# Mutations in an antibody Fv designed against a Pseudomonadota calcium-binding protein

The Fv covered a patch of short helices, loops and adjoining strand on a calcium-binding protein from Pseudomonadota. This surface was rich in alanine and threonine and included a pair of aspartates. All structures and outcomes here reflect computational predictions of the interface rather than laboratory measurements.

Target: MLNFGANPAGQDLLNIAALGITSATFAANVTITANGADTVVGIGADTIHLVGVNSATVDQTDFILAT

Starting design: VH: EVQLVESGGGLVQPGGSLRLSCAASGFTFSRHDMNWVRQAPGKGLEWVGQIGIKRDGYTTHYAESVKGRFTISRDDSKNSLYLQMNSLKTEDTAVYYCARTLYSEGHEDLYWGQGTTVTVSS VL: DIVMTQTPLSLSVTPGQPASISCKSSQSIKAPNPDRVKNWVLQKPGQSPQRLIYEISKRESGVPDRFSGSGSGTDFTLKISRVEAEDVGVYYCMQTYEQPTFGQGTKLEIK

Folding the sequences together gives this model.
């Protein structure tokens, strides 16, 4: 489980490239859900809790994906 | 406000070449995958190809009907998407749309431009 | 490739009456959240395509609530509860998983 730190504005990326998810398959494989002031990222059965991150600011460009 | 404005369409003979441009504004262009979609006269929509962002190595993908003849590129410093079309055929006649891939709250859609018309005829 | 098949390809509807358009994909999307890439697009006469419904059932901003979407598995449906003159155009279902593909289009006309 990754714990996304205080630098979500494009300097720290969540590296999930090993999972084989591409930009073209991201939306169907990764959920981004608000949890109060935080964001929960769902990938299959796993979750990543992004403390203090507004879910509206999270998209596929915050991840390192397979190519 | 988001805008996608295509240009560079025109009349060209079979076997010829043409370069289309798409000027983007109102969003961070460099963060979005970009697409070309076309529509032949009186026909439905057909995806032509896509180019990814810099972090993905600007990876391109093409419909089989255009592979080897069309090349998609982008210039993030100019907020511009390009389609180089070579070895044009009459069946390439269409309105060509620039389309932005939207990624918002875990869903994916396309945002469409205005279109530019390419006519391939002798 | 995922082939999207729409039915019907043409509708002629009396104003105020309902309309229904079905879309069927040739195969399921092998992913946990396939609905997130299934959309409806409207192309009004003389205009470029515009977004209508995303994620099967969610209306884009400005789309009247007489438009609704539903579906599961390989099938999803667009419904208009009361057709109005402004609804004329060609409706396309679309999926964007891997490579975008479109249905053939359904031309909606007022009779």
């Amino acid at each position: 489980m990754l714990n996304f730190g205080a630098n979500p504005a494009g300097q720290d990326l969540l590296n999930i490239a090993a999972l084989g998810i591409t930009s073209a398959t991201f939306a169907a494989n990764v959920t981004i859900t608000a949890n109060g002031a935080d964001t929960v990222v769902g990938i299959g059965a796993d979750t990543i809790h992004l403390v203090g991150v507004n879910s509206a600011t999270v998209d596929q460009t915050d991840f390192i994906l397979a190519t | 406000e988001v805008q996608l404005v295509e240009s560079g369409g025109g009349l060209v003979q079979p076997g010829g070449s043409l370069r289309l441009s798409c000027a983007a504004s109102g969003f961070t262009f460099s963060r979005h995958d970009m697409n070309w979609v076309r529509q032949a006269p009186g026909k439905g929509l057909e995806w032509v190809g896509q180019i990814g962002i810099k972090r993905d190595g600007y990876t391109t993908h093409y419909a089989e009907s255009v592979k080897g003849r069309f090349t998609i590129s982008r210039d993030d410093s100019k907020n511009s998407l390009y389609l180089q079309m070579n070895s044009l055929k009459t069946e390439d006649t269409a309105v060509y749309y620039c389309a932005r891939t939207l990624y918002s709250e875990g869903h994916e859609d396309l945002y469409w431009g205005q279109g530019t018309t390419v006519t391939v005829s002798s | 490739d995922i082939v999207m098949t729409q039915t019907p390809l043409s509708l002629s509807v009396t104003p105020g009456q309902p309309a229904s358009i079905s879309c069927k994909s040739s195969q399921s999307i092998k992913a946990p959240n396939p609905d997130r890439v299934k959309n409806w697009v409207l192309q009004k006469p003389g205009q470029s395509p515009q977004r209508l419904i995303y994620e099967i059932s969610k209306r884009e901003s400005g789309v009247p609530d007489r438009f609704s979407g539903s579906g599961s598995g390989t099938d999803f449906t667009l419904k208009i509860s009361r057709v109005e003159a402004e609804d004329v155009g060609v409706y396309y279902c679309m999926q964007t998983y891997e490579q975008p593909t479109f249905g053939q289009g359904t031309k909606l006309e007022i009779k």

HC and LC mark residues of the binder's heavy and light chains, and unmarked residues belong to the target. Numbering is sequential along each chain. Each variant was made from, and compared with, the best design so far, called the parent.

## Variant 1

HC R55G, LC P34N and LC V37W were combined. In CDR-H2, HC Arg55 had packed against Leu13 and hydrogen-bonded to the Thr61 backbone, while both CDR-L1 residues had grazed Ala28. The predicted effect was negative. No reliable pose emerged, though losing the arginine's contacts may have contributed.

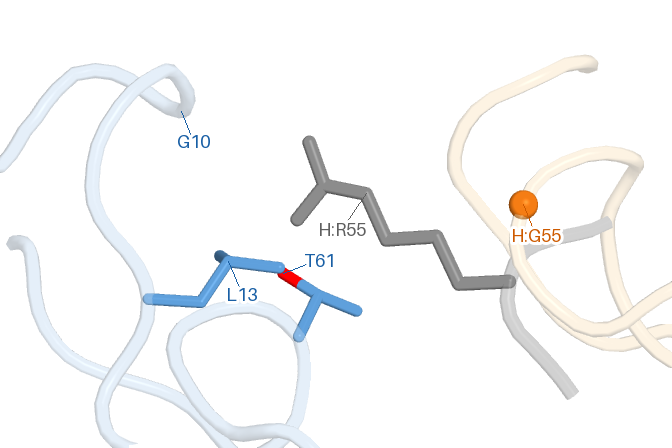
HC R55G is laid onto the parent's pose near Gly10, Leu13 and Thr61, with the old side chain gray, the new orange and target residues blue. Throughout, dashed lines are the polar contacts of just the one model drawn; the text goes by what most predictions agree on, which may be fewer bonds.

## Variant 2

HC G106S altered a CDR-H3 glycine near Ala27, Val30 and Ile32. LC A31F and LC Y97F replaced residues resting on Ala28, the latter also on Thr25. Together they were computed to be unfavorable. The pose was uncertain; phenylalanine may have crowded the space that suited LC Ala31.

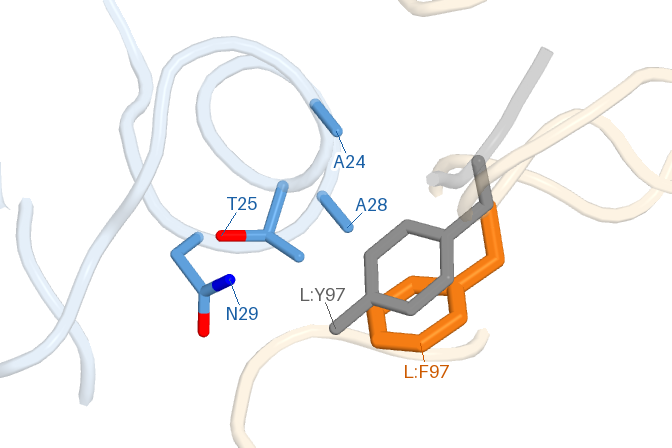
LC Y97F is shown with Ala24, Thr25, Ala28 and Asn29.

## Variant 3

LC N33A and LC E98Q changed residues whose backbones had bonded to those of Ala28 and Ala24, respectively, while LC I29Y changed one without steady contact. The set was expected to hurt. The Fv could not be placed reliably, perhaps because the loops presenting those bonds were disturbed.

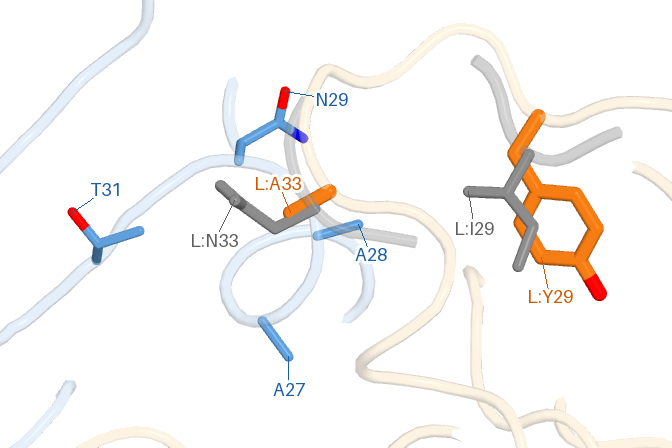
LC N33A and LC I29Y appear beside Ala27, Ala28, Asn29 and Thr31.

## Variant 4

HC R55F, HC T59Y and LC Y97W replaced residues that had, respectively, engaged Leu13 and Thr61, brushed Thr67, and lain against Thr25 and Ala28. These aromatics were predicted to destabilize the complex. Without a dependable pose, the cause remained unclear.

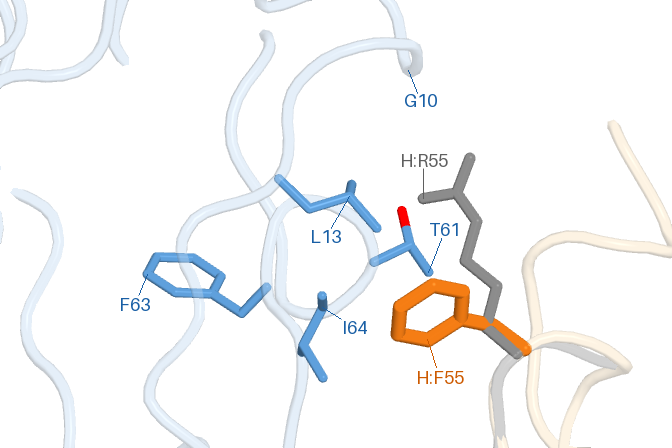
HC R55F is laid onto the parent's pose near Leu13, Thr61, Phe63 and Ile64.

## Variant 5

HC R31S removed a CDR-H1 arginine salt-bridged to Asp59 and Asp62. It came with LC A31S, at an Ala28 contact, and LC R36S, at a contact with Ala27 and Thr31. The combination was computed to be unfavorable. New contacts were unresolved, but lost charge pairing was a plausible cause.

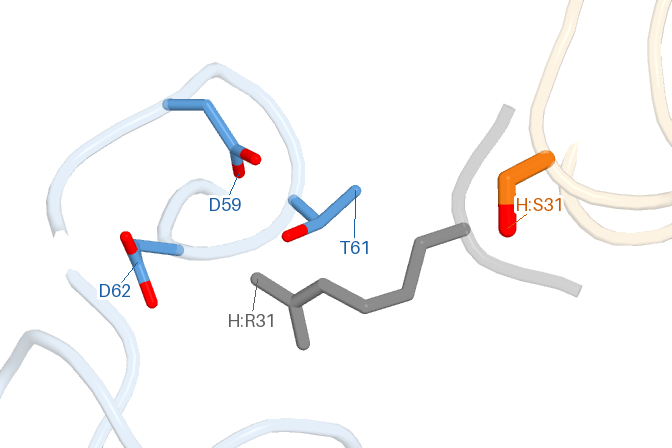
HC R31S is shown with Asp59, Thr61 and Asp62.

## Variant 6

HC R55F alone replaced the arginine contacting Leu13 and Thr61. Its predicted effect was negative. Although no reliable pose was obtained, phenylalanine cannot donate a side-chain hydrogen bond, suggesting that hydrophobic bulk was insufficient here.

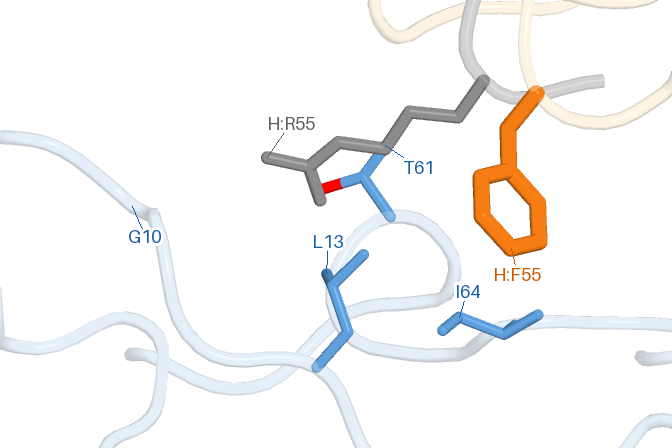
HC R55F appears with Gly10, Leu13, Thr61 and Ile64.

## Variant 7

LC P32F replaced a CDR-L1 proline that had rested on Asn29. It was predicted to stabilize the complex greatly, and this variant became the parent.

LC Phe32 packed against Asn29, Ile43 and Gly44 and made backbone hydrogen bonds to Ala28 and Asn29. The ring probably covered more surface, while removing proline freed a backbone NH. Elsewhere, HC Arg55 gained a bond to the Phe63 backbone, and HC Glu108 and LC Val37 met Ala27, although some other packing was lost.

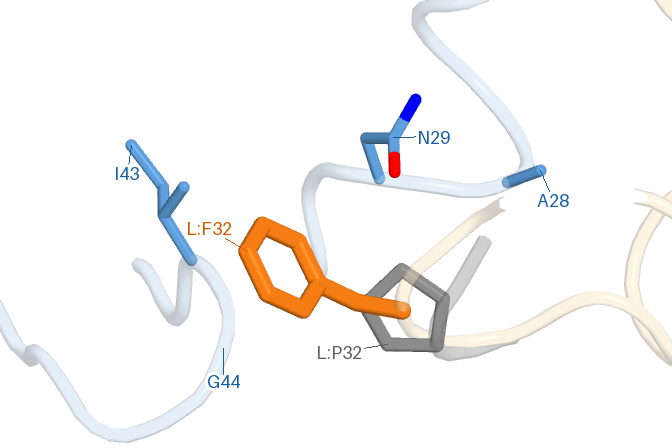
LC P32F is shown with Ala28, Asn29, Ile43 and Gly44.

## Variant 8

HC D56Q, HC E105Y and LC R36K were introduced together. HC Asp56 had skimmed Ser23 and Thr67, HC Glu105 had grazed Ala56 and Val58, and LC Arg36 had leaned on Thr31. The set was expected to help and was carried forward.

In CDR-H3, HC Tyr105 lay across Ile32, Thr33, Ala34, Ser55 and Ala56 and formed a backbone-to-backbone bond with Val58. The other two new residues touched the target only lightly. A broad ring covering mostly small side chains was the likeliest explanation, although it was never tested alone.

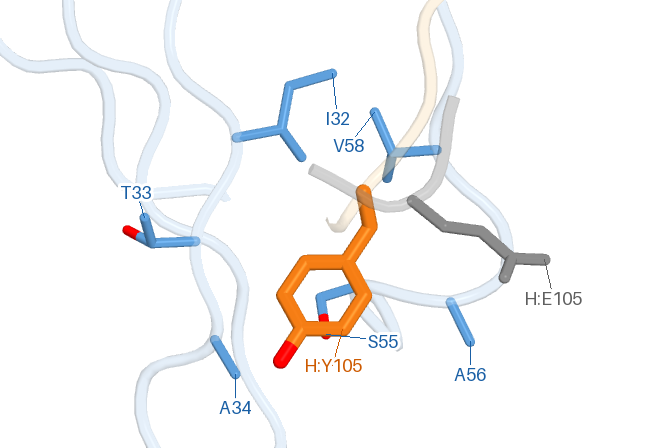
HC E105Y appears with Ile32, Thr33, Ala34, Ser55, Ala56 and Val58.

## Variant 9

HC T59H changed a residue packed against Thr67, while HC E108R and LC T96S changed marginal contacts with Ala27 and Ala24. The predicted effect was negative. Those contacts persisted, but HC Leu102 lost Asp59, and HC Tyr103 lost Ile32 and a backbone bond with Gln60. The charge reversal may have shifted CDR-H3.

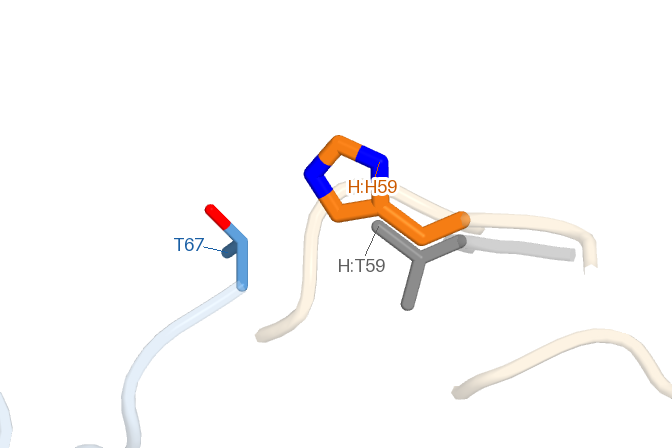
HC T59H is shown beside Thr67.

## Variant 10

HC S104G removed a side chain resting on Asp59, while HC G52S and LC P100W altered positions without steady contact. Computed to be favorable, this variant became the parent. HC Gly104 brushed Ile32, Val58 and Asp59, HC Ser52 grazed Ser23, and LC Trp100 made no steady contact. These contacts did not explain the gain.

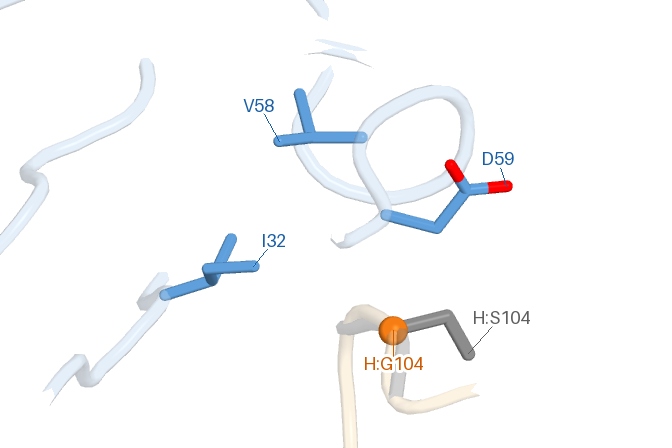
HC S104G appears with Ile32, Val58 and Asp59.

## Variant 11

HC R31Y replaced the arginine bonded to Asp59 and Thr61, while HC Q50M and HC G106R changed faint contacts with Ala24 and Ile32. The trio was predicted to destabilize the complex. HC Tyr31 still packed against Thr61 but lacked the salt bridge and hydrogen bond, a likely cost. The other two residues remained peripheral.

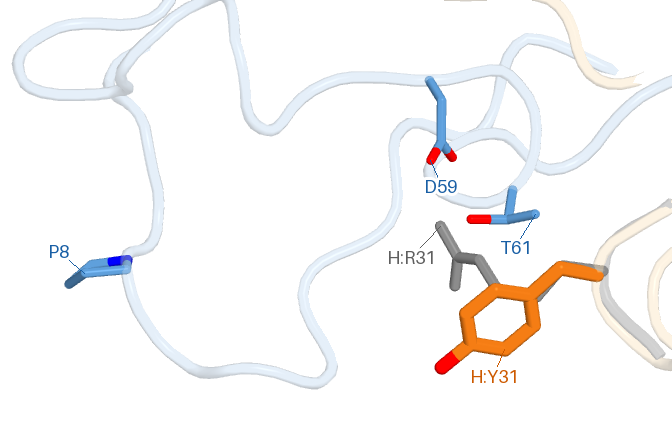
HC R31Y is shown with Pro8, Asp59 and Thr61.

## Variant 12

HC L102V shortened a residue lying against Asp59 and Gln60, HC E108D one without steady contact, and LC K36R restored arginine near Ala27, Ala28 and Thr31. The predicted effect was strongly negative. Contacts hardly changed and offered no explanation.

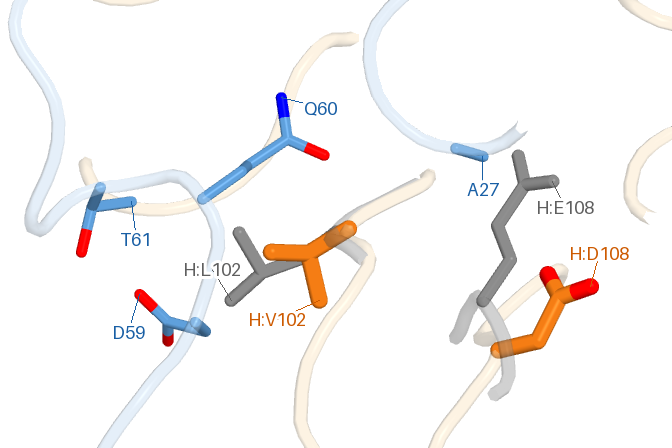
HC L102V and HC E108D appear with Ala27, Asp59, Gln60 and Thr61.

## Variant 13

HC D33R reversed the charge of a CDR-H1 aspartate hydrogen-bonded to Ser23. This single mutation was expected to hurt considerably. The arginine packed against Ser23 and bonded to its backbone, while HC Gln56 left Leu65 and bonded to Ser23. A short hydrogen-bond acceptor apparently suited the site better than a long, positively charged donor.

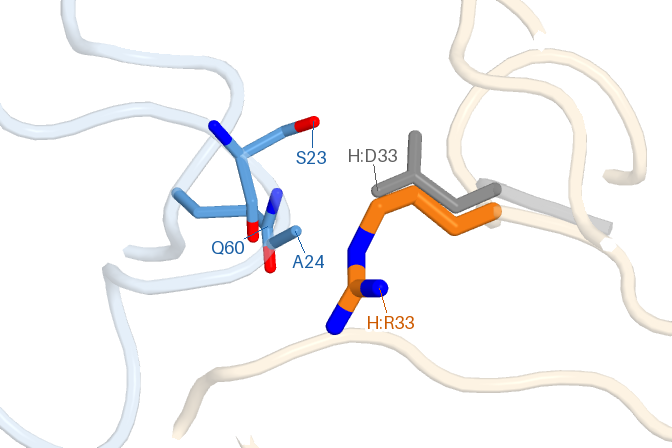
HC D33R is shown with Ser23, Ala24 and Gln60.

## Variant 14

HC Y103F altered a tyrosine packed against Phe26, Ala27 and Ile32. LC A31M and LC Y97W enlarged residues resting on Ala28, the latter also contacting Thr25 and bonding to Asn29. The set was computed to be highly unfavorable. The pose was unresolved; crowding around Ala28 and loss of the tyrosine hydroxyls were possible causes.

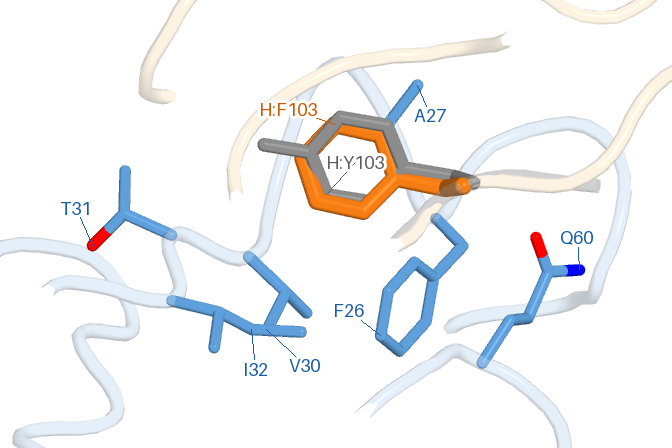
HC Y103F appears with Phe26, Ala27, Ile32 and Gln60.

## Variant 15

HC D33Y, HC R55I and HC Q56N changed the partners of Ser23, of Leu13 and Thr61, and of Leu65, respectively. They were predicted to destabilize the complex markedly. HC Tyr33 packed against Ser23 and Gln60, HC Ile55 against Leu13 and Ile64, and HC Asn56 against Leu65. The added packing seemingly failed to repay the lost hydrogen bonds to Ser23 and Thr61.

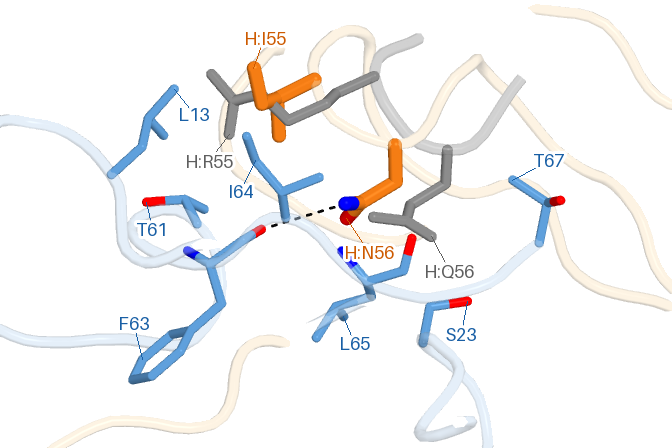
HC R55I and HC Q56N are shown with Leu13, Thr61, Ile64 and Leu65.

## Variant 16

HC Y103F, at the contact with Phe26, Ala27 and Ile32, was combined with LC F32P and LC Y97D. These removed the rings covering Asn29, Ile43 and Gly44, and Thr25 and Ala28, respectively. The variant was expected to hurt. HC Phe103 lost Ile32, LC Pro32 lost Ile43 and both backbone bonds, and LC Asp97 only skimmed the surface. Any of these losses could have contributed.

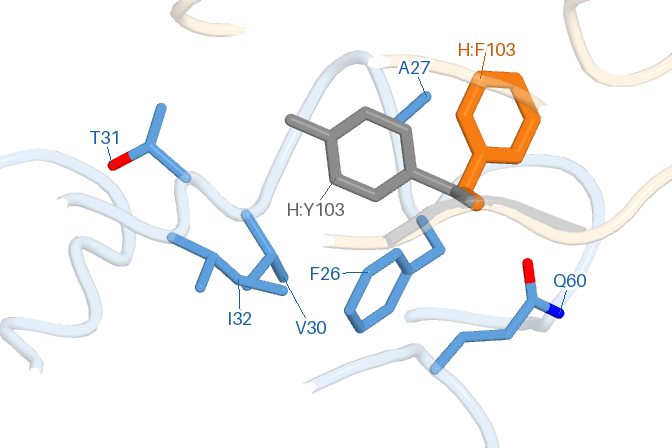
HC Y103F is drawn beside Phe26, Ala27, Val30, Thr31, Ile32 and Gln60.

## The final design and what the target favored

Variant 10 was the best overall and was computed to be far more favorable than the starting design. It carried HC G52S, HC D56Q, HC S104G, HC E105Y, LC P32F, LC R36K and LC P100W, and its interface was predicted with confidence.

Final design: VH: EVQLVESGGGLVQPGGSLRLSCAASGFTFSRHDMNWVRQAPGKGLEWVGQISIKRQGYTTHYAESVKGRFTISRDDSKNSLYLQMNSLKTEDTAVYYCARTLYGYGHEDLYWGQGTTVTVSS VL: DIVMTQTPLSLSVTPGQPASISCKSSQSIKAFNPDKVKNWVLQKPGQSPQRLIYEISKRESGVPDRFSGSGSGTDFTLKISRVEAEDVGVYYCMQTYEQWTFGQGTKLEIK

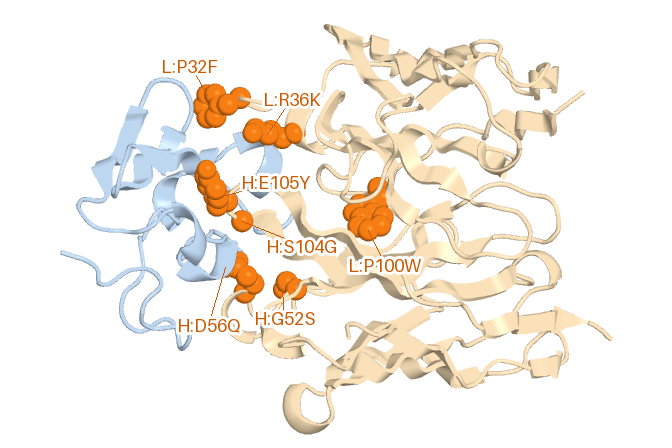
The final complex is shown with the target pale blue, the binder pale orange and side chains differing from the start as orange spheres.

The predictions favored aromatic rings spread over the target's surface, with backbone hydrogen bonds alongside. The clearest case was LC Phe32 over Asn29, Ile43 and Gly44. Support for HC Tyr105 between Ile32 and Ala56, HC Tyr103 at Phe26, and LC Tyr97 at Thr25 and Ala28 came only from combined mutations. HC Leu102 and the small LC Ala31 added packing, while LC Asn33 and LC Glu98 supplied backbone bonds.

The predictions also favored keeping three polar anchors: a short acid at HC 33 for Ser23, arginine at HC 55 for Leu13 and the Thr61 backbone, and probably arginine at HC 31 for Asp59. They argued against trading these bonds for packing or reversing the charge at HC 33 and, more tentatively, against enlarging LC Ala31 or replacing HC Tyr103 or LC Tyr97.